A minibinder against a bacterial AB hydrolase-1 domain-containing protein

Our starting design is a 90-residue minibinder that lays its fourth strand alongside a strand of its target, a bacterial AB hydrolase-1 domain-containing protein. All structures and binding effects here are computed predictions, not experimental findings.

Here is the target: MTFKYIDRNYRDSVVIIPGWATDYRIFNCLDLDFNYFLPVDFSPFCFKKDLLAELRRNKVKKISLFGWSLGGFVAVEFAGRHPDIINELILVSIRKKYERGEIAAIRKYLKRNKKGYLYKFYKQCFSNREEMQWFRENLLEDYYKKFNLNYLLKTLEYLEKAEINPELLNGIERIKIIHGEHDRIAPMQEAIDIKSVLTHSKFICIKDAGHMPFSKENFNKFL

And here is the starting binder: MKRTAKIRRVSKNKARITVTRTDDDGDSKVILTVELDLDDNGKITSSDIFTLVGSSGPINAEDVSFVMKFISALYDKKLDFDKFYEELED

Modelled complex:
Amino acid sequence: MTFKYIDRNYRDSVVIIPGWATDYRIFNCLDLDFNYFLPVDFSPFCFKKDLLAELRRNKVKKISLFGWSLGGFVAVEFAGRHPDIINELILVSIRKKYERGEIAAIRKYLKRNKKGYLYKFYKQCFSNREEMQWFRENLLEDYYKKFNLNYLLKTLEYLEKAEINPELLNGIERIKIIHGEHDRIAPMQEAIDIKSVLTHSKFICIKDAGHMPFSKENFNKFL
Amino acid sequence: MKRTAKIRRVSKNKARITVTRTDDDGDSKVILTVELDLDDNGKITSSDIFTLVGSSGPINAEDVSFVMKFISALYDKKLDFDKFYEELED
């Protein structure tokens, strides 16, 4: 995979890491006070190697990470191994792990009806019809074409094995944990449990938000 | 079980809410503390977001719902922290 760089005239840069069955285009609504590194053709398996190469090529000494959902596991894994280069770790809609029974049920549904499962998943990300309508009009068809069954099943294998161990993050001073009140994919209690171990982190709850709390109109004002 | 919340100003642009849970035996303990932004007029700037500062154990969804309800009741009100100290109950 490669990275798209967007210079937004800030001192600091952030890598914005997508969730399962999405890519960088889902972050169109974000307006963070960072320059952006956006993974193109994102792979959780290649992320660490490719990010390290990108940072070396551009002589980047410090980087922030914004990890959403699956991207949260990827962000934690990278940050835990490279704490000295992390400026800030922003974790959105995280949980400790997905249960094997959950992943097995998703795999079965995908094999039977890929588009049906994907639509259900995306619908759970949004908090209202207007946000879902925007996604339907702008990204849904492209995502159906881009994310074939083999890719979806392989990235589920990553989720099946992924686990957040918050004790590995003790070397990182600036951590934010951001969660939607009504997240039906990542139960908020699991993010609260992670916060309970990372006592120095900030936990931010977003009212009426689902699995994609950064879609809320005022999200950027509260970061 | 019963929850109460108290709000106080901690700086010019920040308020802190402390939530206490009291069980059926009358035993009380502080369970969570959250922070909110205030504007220059002493108003809470959002009903949609809070920052968890600390907790003294597991927090459930009802605890979070209670905090959101308390914030919503105070949202967009000018709080006079010299004269005003508000408690709410479940």
């Amino acid at each position: 995979m490669t990275f798209k760089y967007i210079d937004r005239n800030y001192r600091d840069s952030v890598v914005i890491i997508p969730g399962w069955a999405t890519d960088y285009r889902i972050f169109n609504c974000l307006d963070l006070d960072f320059n952006y590194f956006l993974p193109v053709d994102f792979s959780p398996f290649c992320f660490k190697k490719d990010l390290l190469a990108e940072l070396r090529r551009n002589k980047v000494k410090k980087i922030s990470l914004f990890g959403w959902s699956l991207g949260g596991f990827v962000a934690v894994e990278f940050a835990g191994r490279h704490p000295d280069i992390i400026n800030e770790l922003i974790l959105v809609s995280i949980r400790k792990k997905y249960e094997r029974g959950e992943i097995a049920a998703i795999r079965k549904y995908l094999k039977r009806n890929k588009k049906g499962y994907l639509y259900k998943f995306y619908k759970q990300c949004f908090s209202n019809r207007e946000e879902m309508q925007w996604f339907r009009e702008n990204l849904l068809e492209d995502y159906y074409k881009k994310f074939n069954l083999n890719y979806l099943l392989k990235t589920l294998e990553y989720l099946e094995k992924a686990e957040i161990n918050p004790e590995l993050l003790n070397g990182i001073e600036r951590i934010k944990i951001i969660h939607g009140e009504h997240d039906r994919i990542a139960p908020m209690q699991e993010a609260i449990d992670i916060k309970s171990v990372l006592t120095h982190s900030k936990f931010i709850c977003i009212k009426d938000a689902g699995h994609m709390p950064f879609s809320k109109e005022n999200f950027n004002k509260f970061l | 079980m019963k929850r109460t919340a108290k709000i106080r100003r901690v700086s010019k642009n920040k308020a802190r809410i402390t939530v206490t849970r009291t069980d059926d035996d009358g035993d009380s303990k502080v369970i969570l503390t959250v922070e909110l932004d205030l504007d220059d007029n002493g108003k809470i700037t959002s009903s949609d977001i809070f920052t968890l500062v600390g907790s003294s154990g597991p927090i459930n969804a009802e605890d979070v719902s209670f905090v959101m309800k308390f914030i919503s009741a105070l949202y967009d009100k000018k709080l006079d922290f010299d004269k005003f100290y508000e408690e709410l109950e479940d």

Binder residues D48, F50 and L52 pair, backbone to backbone, with target K207, C205 and F203. Binder I49 rests on target I206 and F222, while V64 and M68, from the binder's first helix, cover the area around target C205. Throughout, residues numbered above 90 belong to the target. Each candidate is compared with the reference, our best design so far.

We begin with L52->F, in the pairing strand, where leucine lies against target K195 and F203. The variant's predicted affinity is essentially maintained. Phenylalanine touches the same residues but loses the backbone hydrogen bond to F203. The starting design remains the reference.

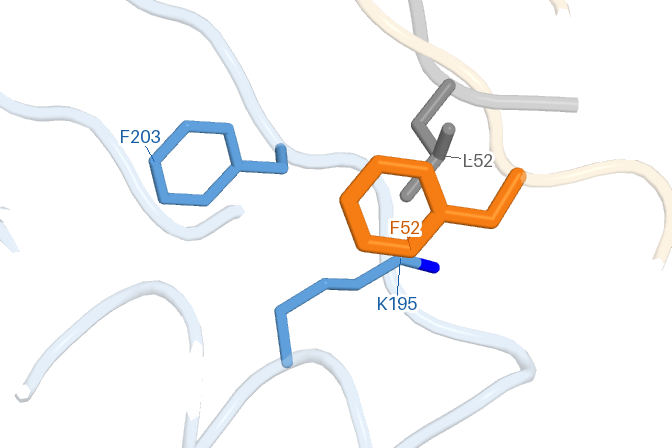
L52->F beside target K195 and F203, with the old binder laid onto the new pose, the old side chain gray, the new one orange and target residues blue. Here and below, any dashes link polar atoms that lie close in one sampled model; the description keeps to bonds found in a majority of the models.

Next, L52->I replaces that same leucine with its isomer. The modelled complex binds far more tightly, and this becomes the reference. Isoleucine keeps both the packing and the backbone bond with F203, while binder T51 now reaches target I204. Side chains branched at the beta carbon favor strands, so isoleucine may steady the pairing.

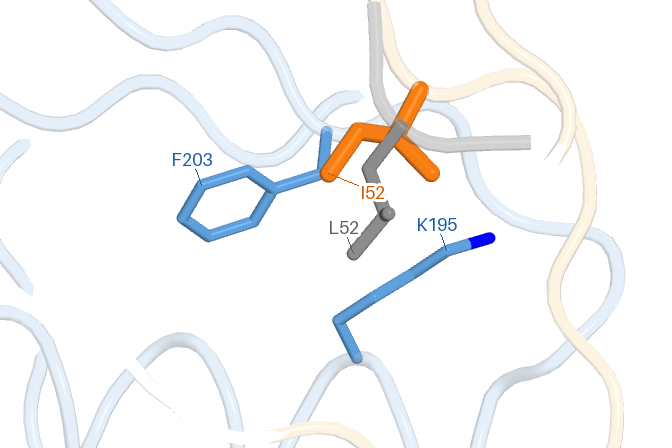
L52->I with target K195 and F203.

I59->L changes a loop residue that touches target I192 and bonds through its backbone to S196. Modeling suggests that the binder gains affinity, so we keep the swap. Leucine gives up I192, but its backbone bonds to both Q189 and S196, perhaps because the loop settles more comfortably against the target helix.

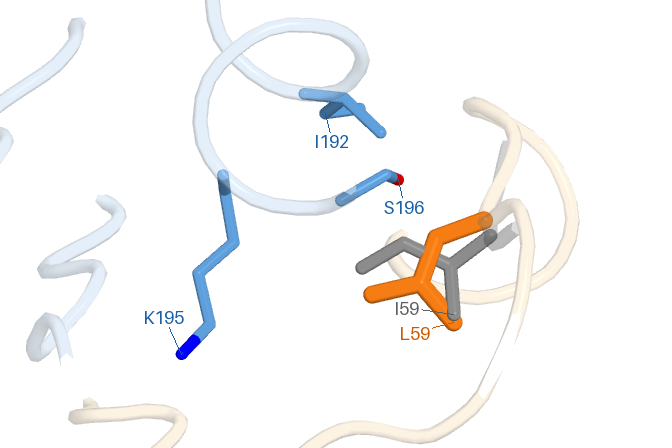
I59->L with target I192, K195 and S196.

In V53->I/P58->R, the strand valine had leaned on target K202, and the loop proline had grazed S196. Per the model, binding moves sharply downward, and we keep neither. I53 has no steady partner, R58 only brushes D193, and binder L59 loses its bond to S196. Removing proline may loosen the loop, though either swap could be responsible.

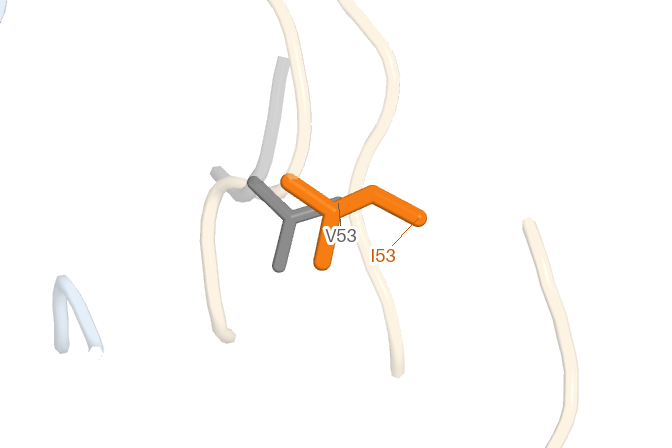
V53->I, with the old binder laid onto the new pose and no target residue close enough to draw.

Now take I49->W/L59->M/V64->T. I49 sits against target I206, N218 and F222, L59 bonds to Q189 and S196, and V64 covers M188, I192 and C205. The predicted grip is looser, so the reference stands. W49 retains only F222, M59 trades its hydrogen bonds for contact with I192, and T64 retains only M188. Polar threonine may suit that greasy patch poorly, but its effect is not isolated.

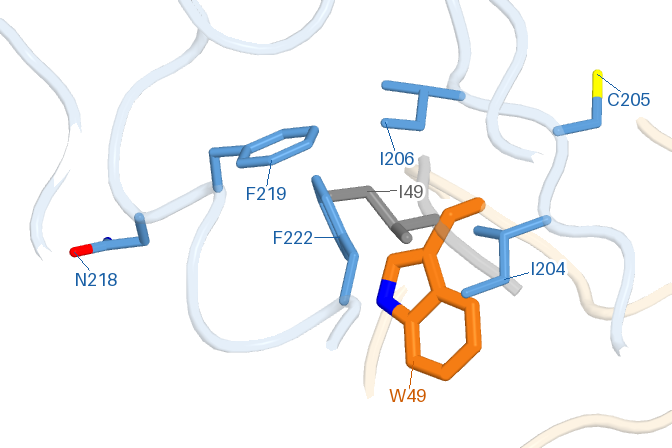
I49->W with target residues including I206, N218 and F222.

I49->Y/F50->M/Y75->F changes that same isoleucine, its neighbor paired with target C205, and a helix tyrosine with no steady target contact. Computed affinity increases, and all three swaps go forward. Y49 lies on I206 and F222, M50 preserves the contacts with C205, and F75 still has no steady partner. Tyrosine's ring may suit aromatic F222, although the gain belongs to the set.

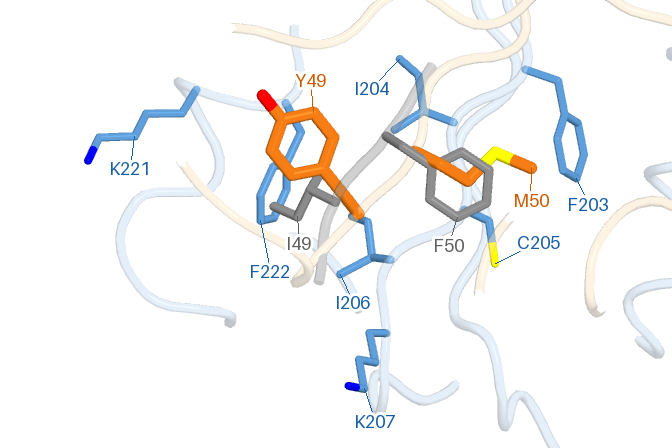
I49->Y/F50->M with target residues including C205, I206 and F222.

D48->G removes the side chain just before the strand, where the backbone pairs with target K207. The complex is predicted to bind far less tightly, so aspartate stays. No reliable binding arrangement emerges for us to inspect. Glycine's flexibility plausibly frays this end of the pairing.

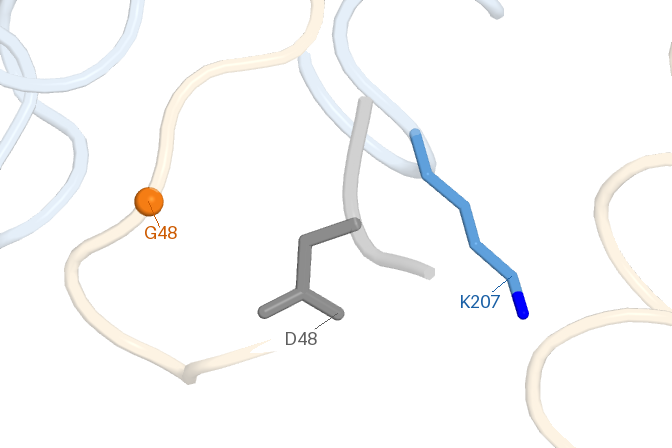
D48->G near target K207, with the variant laid onto the earlier design's pose.

I71->M alters a helix residue that has no lasting contact with the target. In the model, the binder loses affinity, and we set the swap aside. Methionine finds no partner either, so the contacts do not explain the loss.

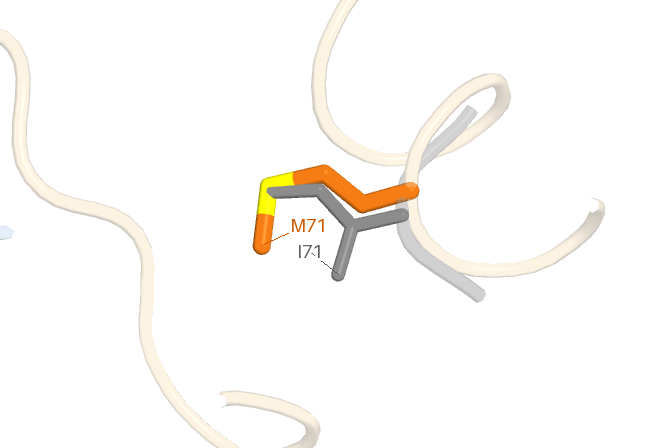
I71->M, with no target residue near enough to draw.

V64->I enlarges the helix residue facing target M188, I192 and C205. Predicted binding moves downward, leaving the reference unchanged. Isoleucine touches the same residues, which suggests that extra bulk may crowd the space between helix and target.

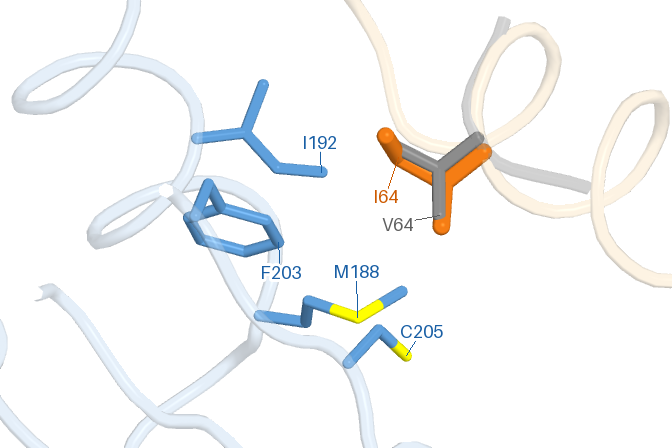
V64->I with target M188, I192, F203 and C205.

Consider Y49->W/S55->T/S72->D. The tyrosine rests on target I206 and F222, loop residue S55 skims K195 and T199, and helix residue S72 skims K207. The modelled grip is looser, and none of these is kept. Yet W49 adds I204, T55 settles against K195, and D72 forms a salt bridge with K207. Both candidates carrying W49 fare worse, but neither tests it alone.

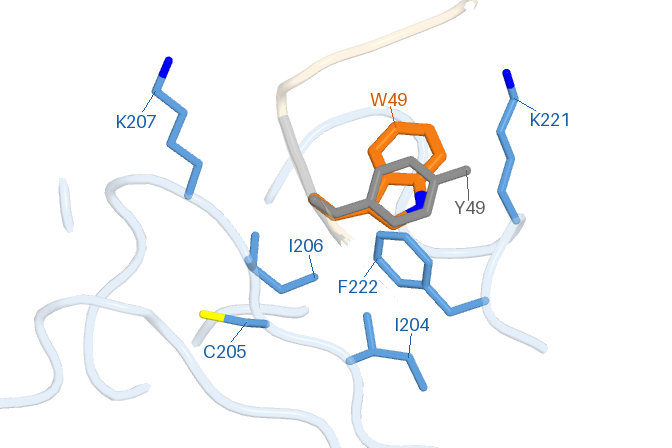
Y49->W with target residues including I204, I206 and F222.

S47->D puts a charge on a loop residue that just reaches target K207. Expected affinity is about the same, so serine stays. D47 makes a salt bridge with K207, and binder D48 makes one with target K221. Such pairs may barely repay the cost of shedding water.

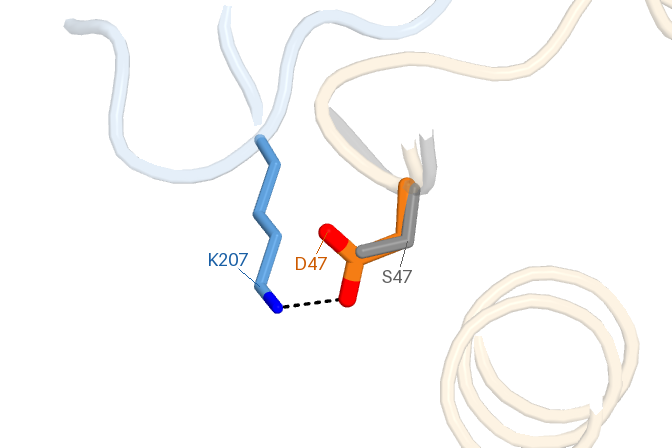
S47->D beside target K207.

I52->F returns to the strand residue that touches target K195 and pairs with F203. The computed complex binds far less tightly, and we retain isoleucine. Phenylalanine keeps those contacts, backbone bond included, though binder L59 loses its bond to S196. Since phenylalanine earlier matched leucine, beta branching again seems to be what distinguishes isoleucine.

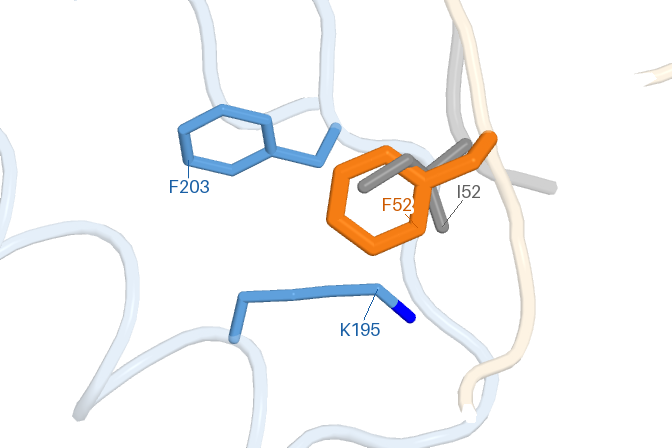
I52->F with target K195 and F203.

In D48->E/Y49->K/L88->E, the aspartate had paired with target K207, the tyrosine had covered I206 and F222, and the loop leucine had no steady partner. Modeling suggests a large loss of affinity, so the reference holds. The binder shifts, with E48 still paired to K207 and E88 making no lasting contact. K49 touches I204 and F222 but leaves I206, and binder T51, V53 and L59 each lose a contact. Lysine may suit this hydrophobic surface poorly, though the swaps cannot be separated.

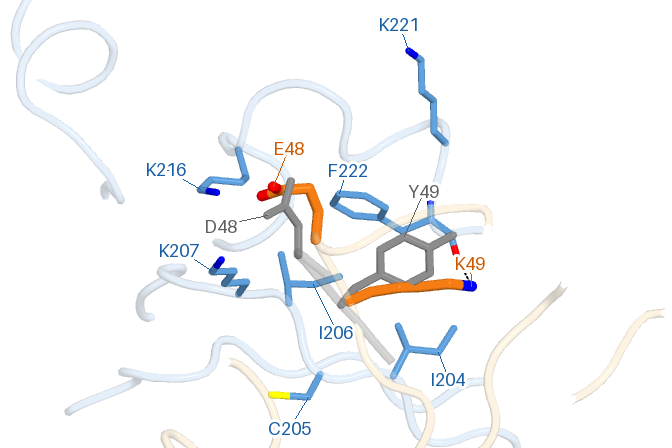
D48->E/Y49->K with target residues including I206, K207 and F222.

T51->E/V64->A changes a strand residue lying on target K202 and I204, together with the valine over M188, I192 and C205. Per the model, binding moves upward, making this the reference. E51 keeps the same partners, A64 touches Q189, and the binder shifts. D48 now bonds to target N218 and K221, while L59 lets go of S196. Glutamate may complement the positive K202, and alanine may let the helix resettle, but neither is tested alone.

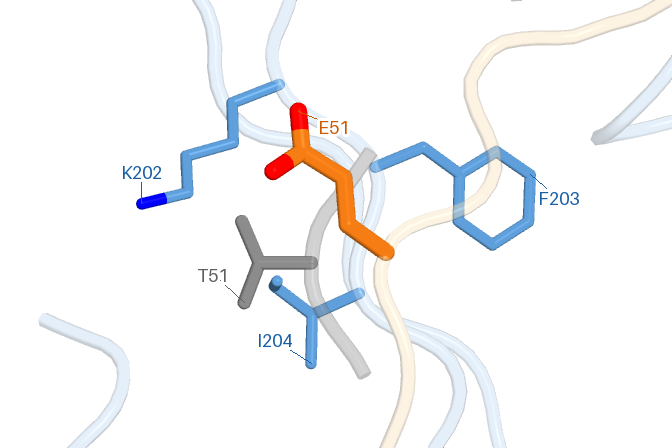
T51->E with target K202, F203 and I204.

We try I71->M in this new setting, where the isoleucine touches target M188. The predicted grip is about as tight as before, so isoleucine stays. Methionine touches C205 instead, apparently an even trade. The same swap can thus fare differently as its surroundings change.

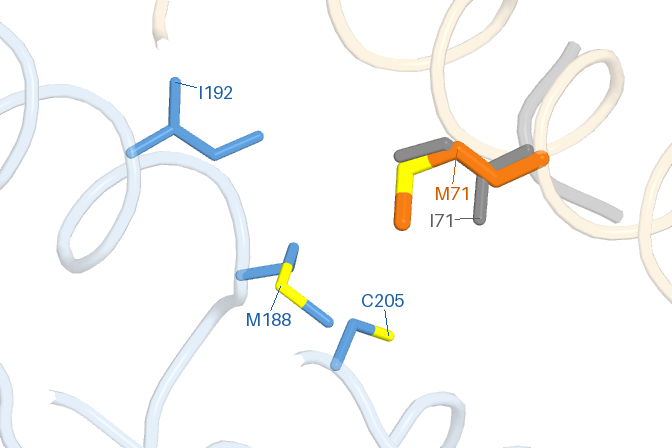
I71->M with target M188, I192 and C205.

The best design overall carries I49->Y/F50->M/T51->E/L52->I/I59->L/V64->A/Y75->F. Its interface is confidently modelled, and it is predicted to bind far better than the start.

Here is its sequence: MKRTAKIRRVSKNKARITVTRTDDDGDSKVILTVELDLDDNGKITSSDYMEIVGSSGPLNAEDASFVMKFISALFDKKLDFDKFYEELED

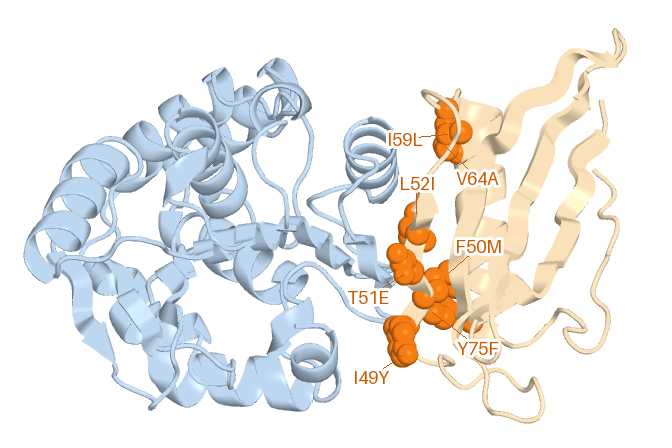
The final complex, with the target pale blue, the binder pale orange and side chains that differ from the start as orange spheres.

So what does this target want? The predictions favor a steady binder strand, with positions 48, 50 and 52 pairing to target K207, C205 and F203. The clearest preferences are beta-branched isoleucine at 52, aspartate over glycine at 48, and leucine over isoleucine at 59, beside target Q189. Supported only in combination are tyrosine at 49 against F222, methionine at 50, glutamate at 51 beside K202, small alanine at 64, and phenylalanine at 75, which ends up against E181, C205 and K207.

The predictions argue against glycine at 48, leucine or phenylalanine at 52, and extra bulk at 64. More tentatively, they disfavor tryptophan or lysine at 49 and replacing V53 and P58 together. Nor do they reward simply adding salt bridges to target K207.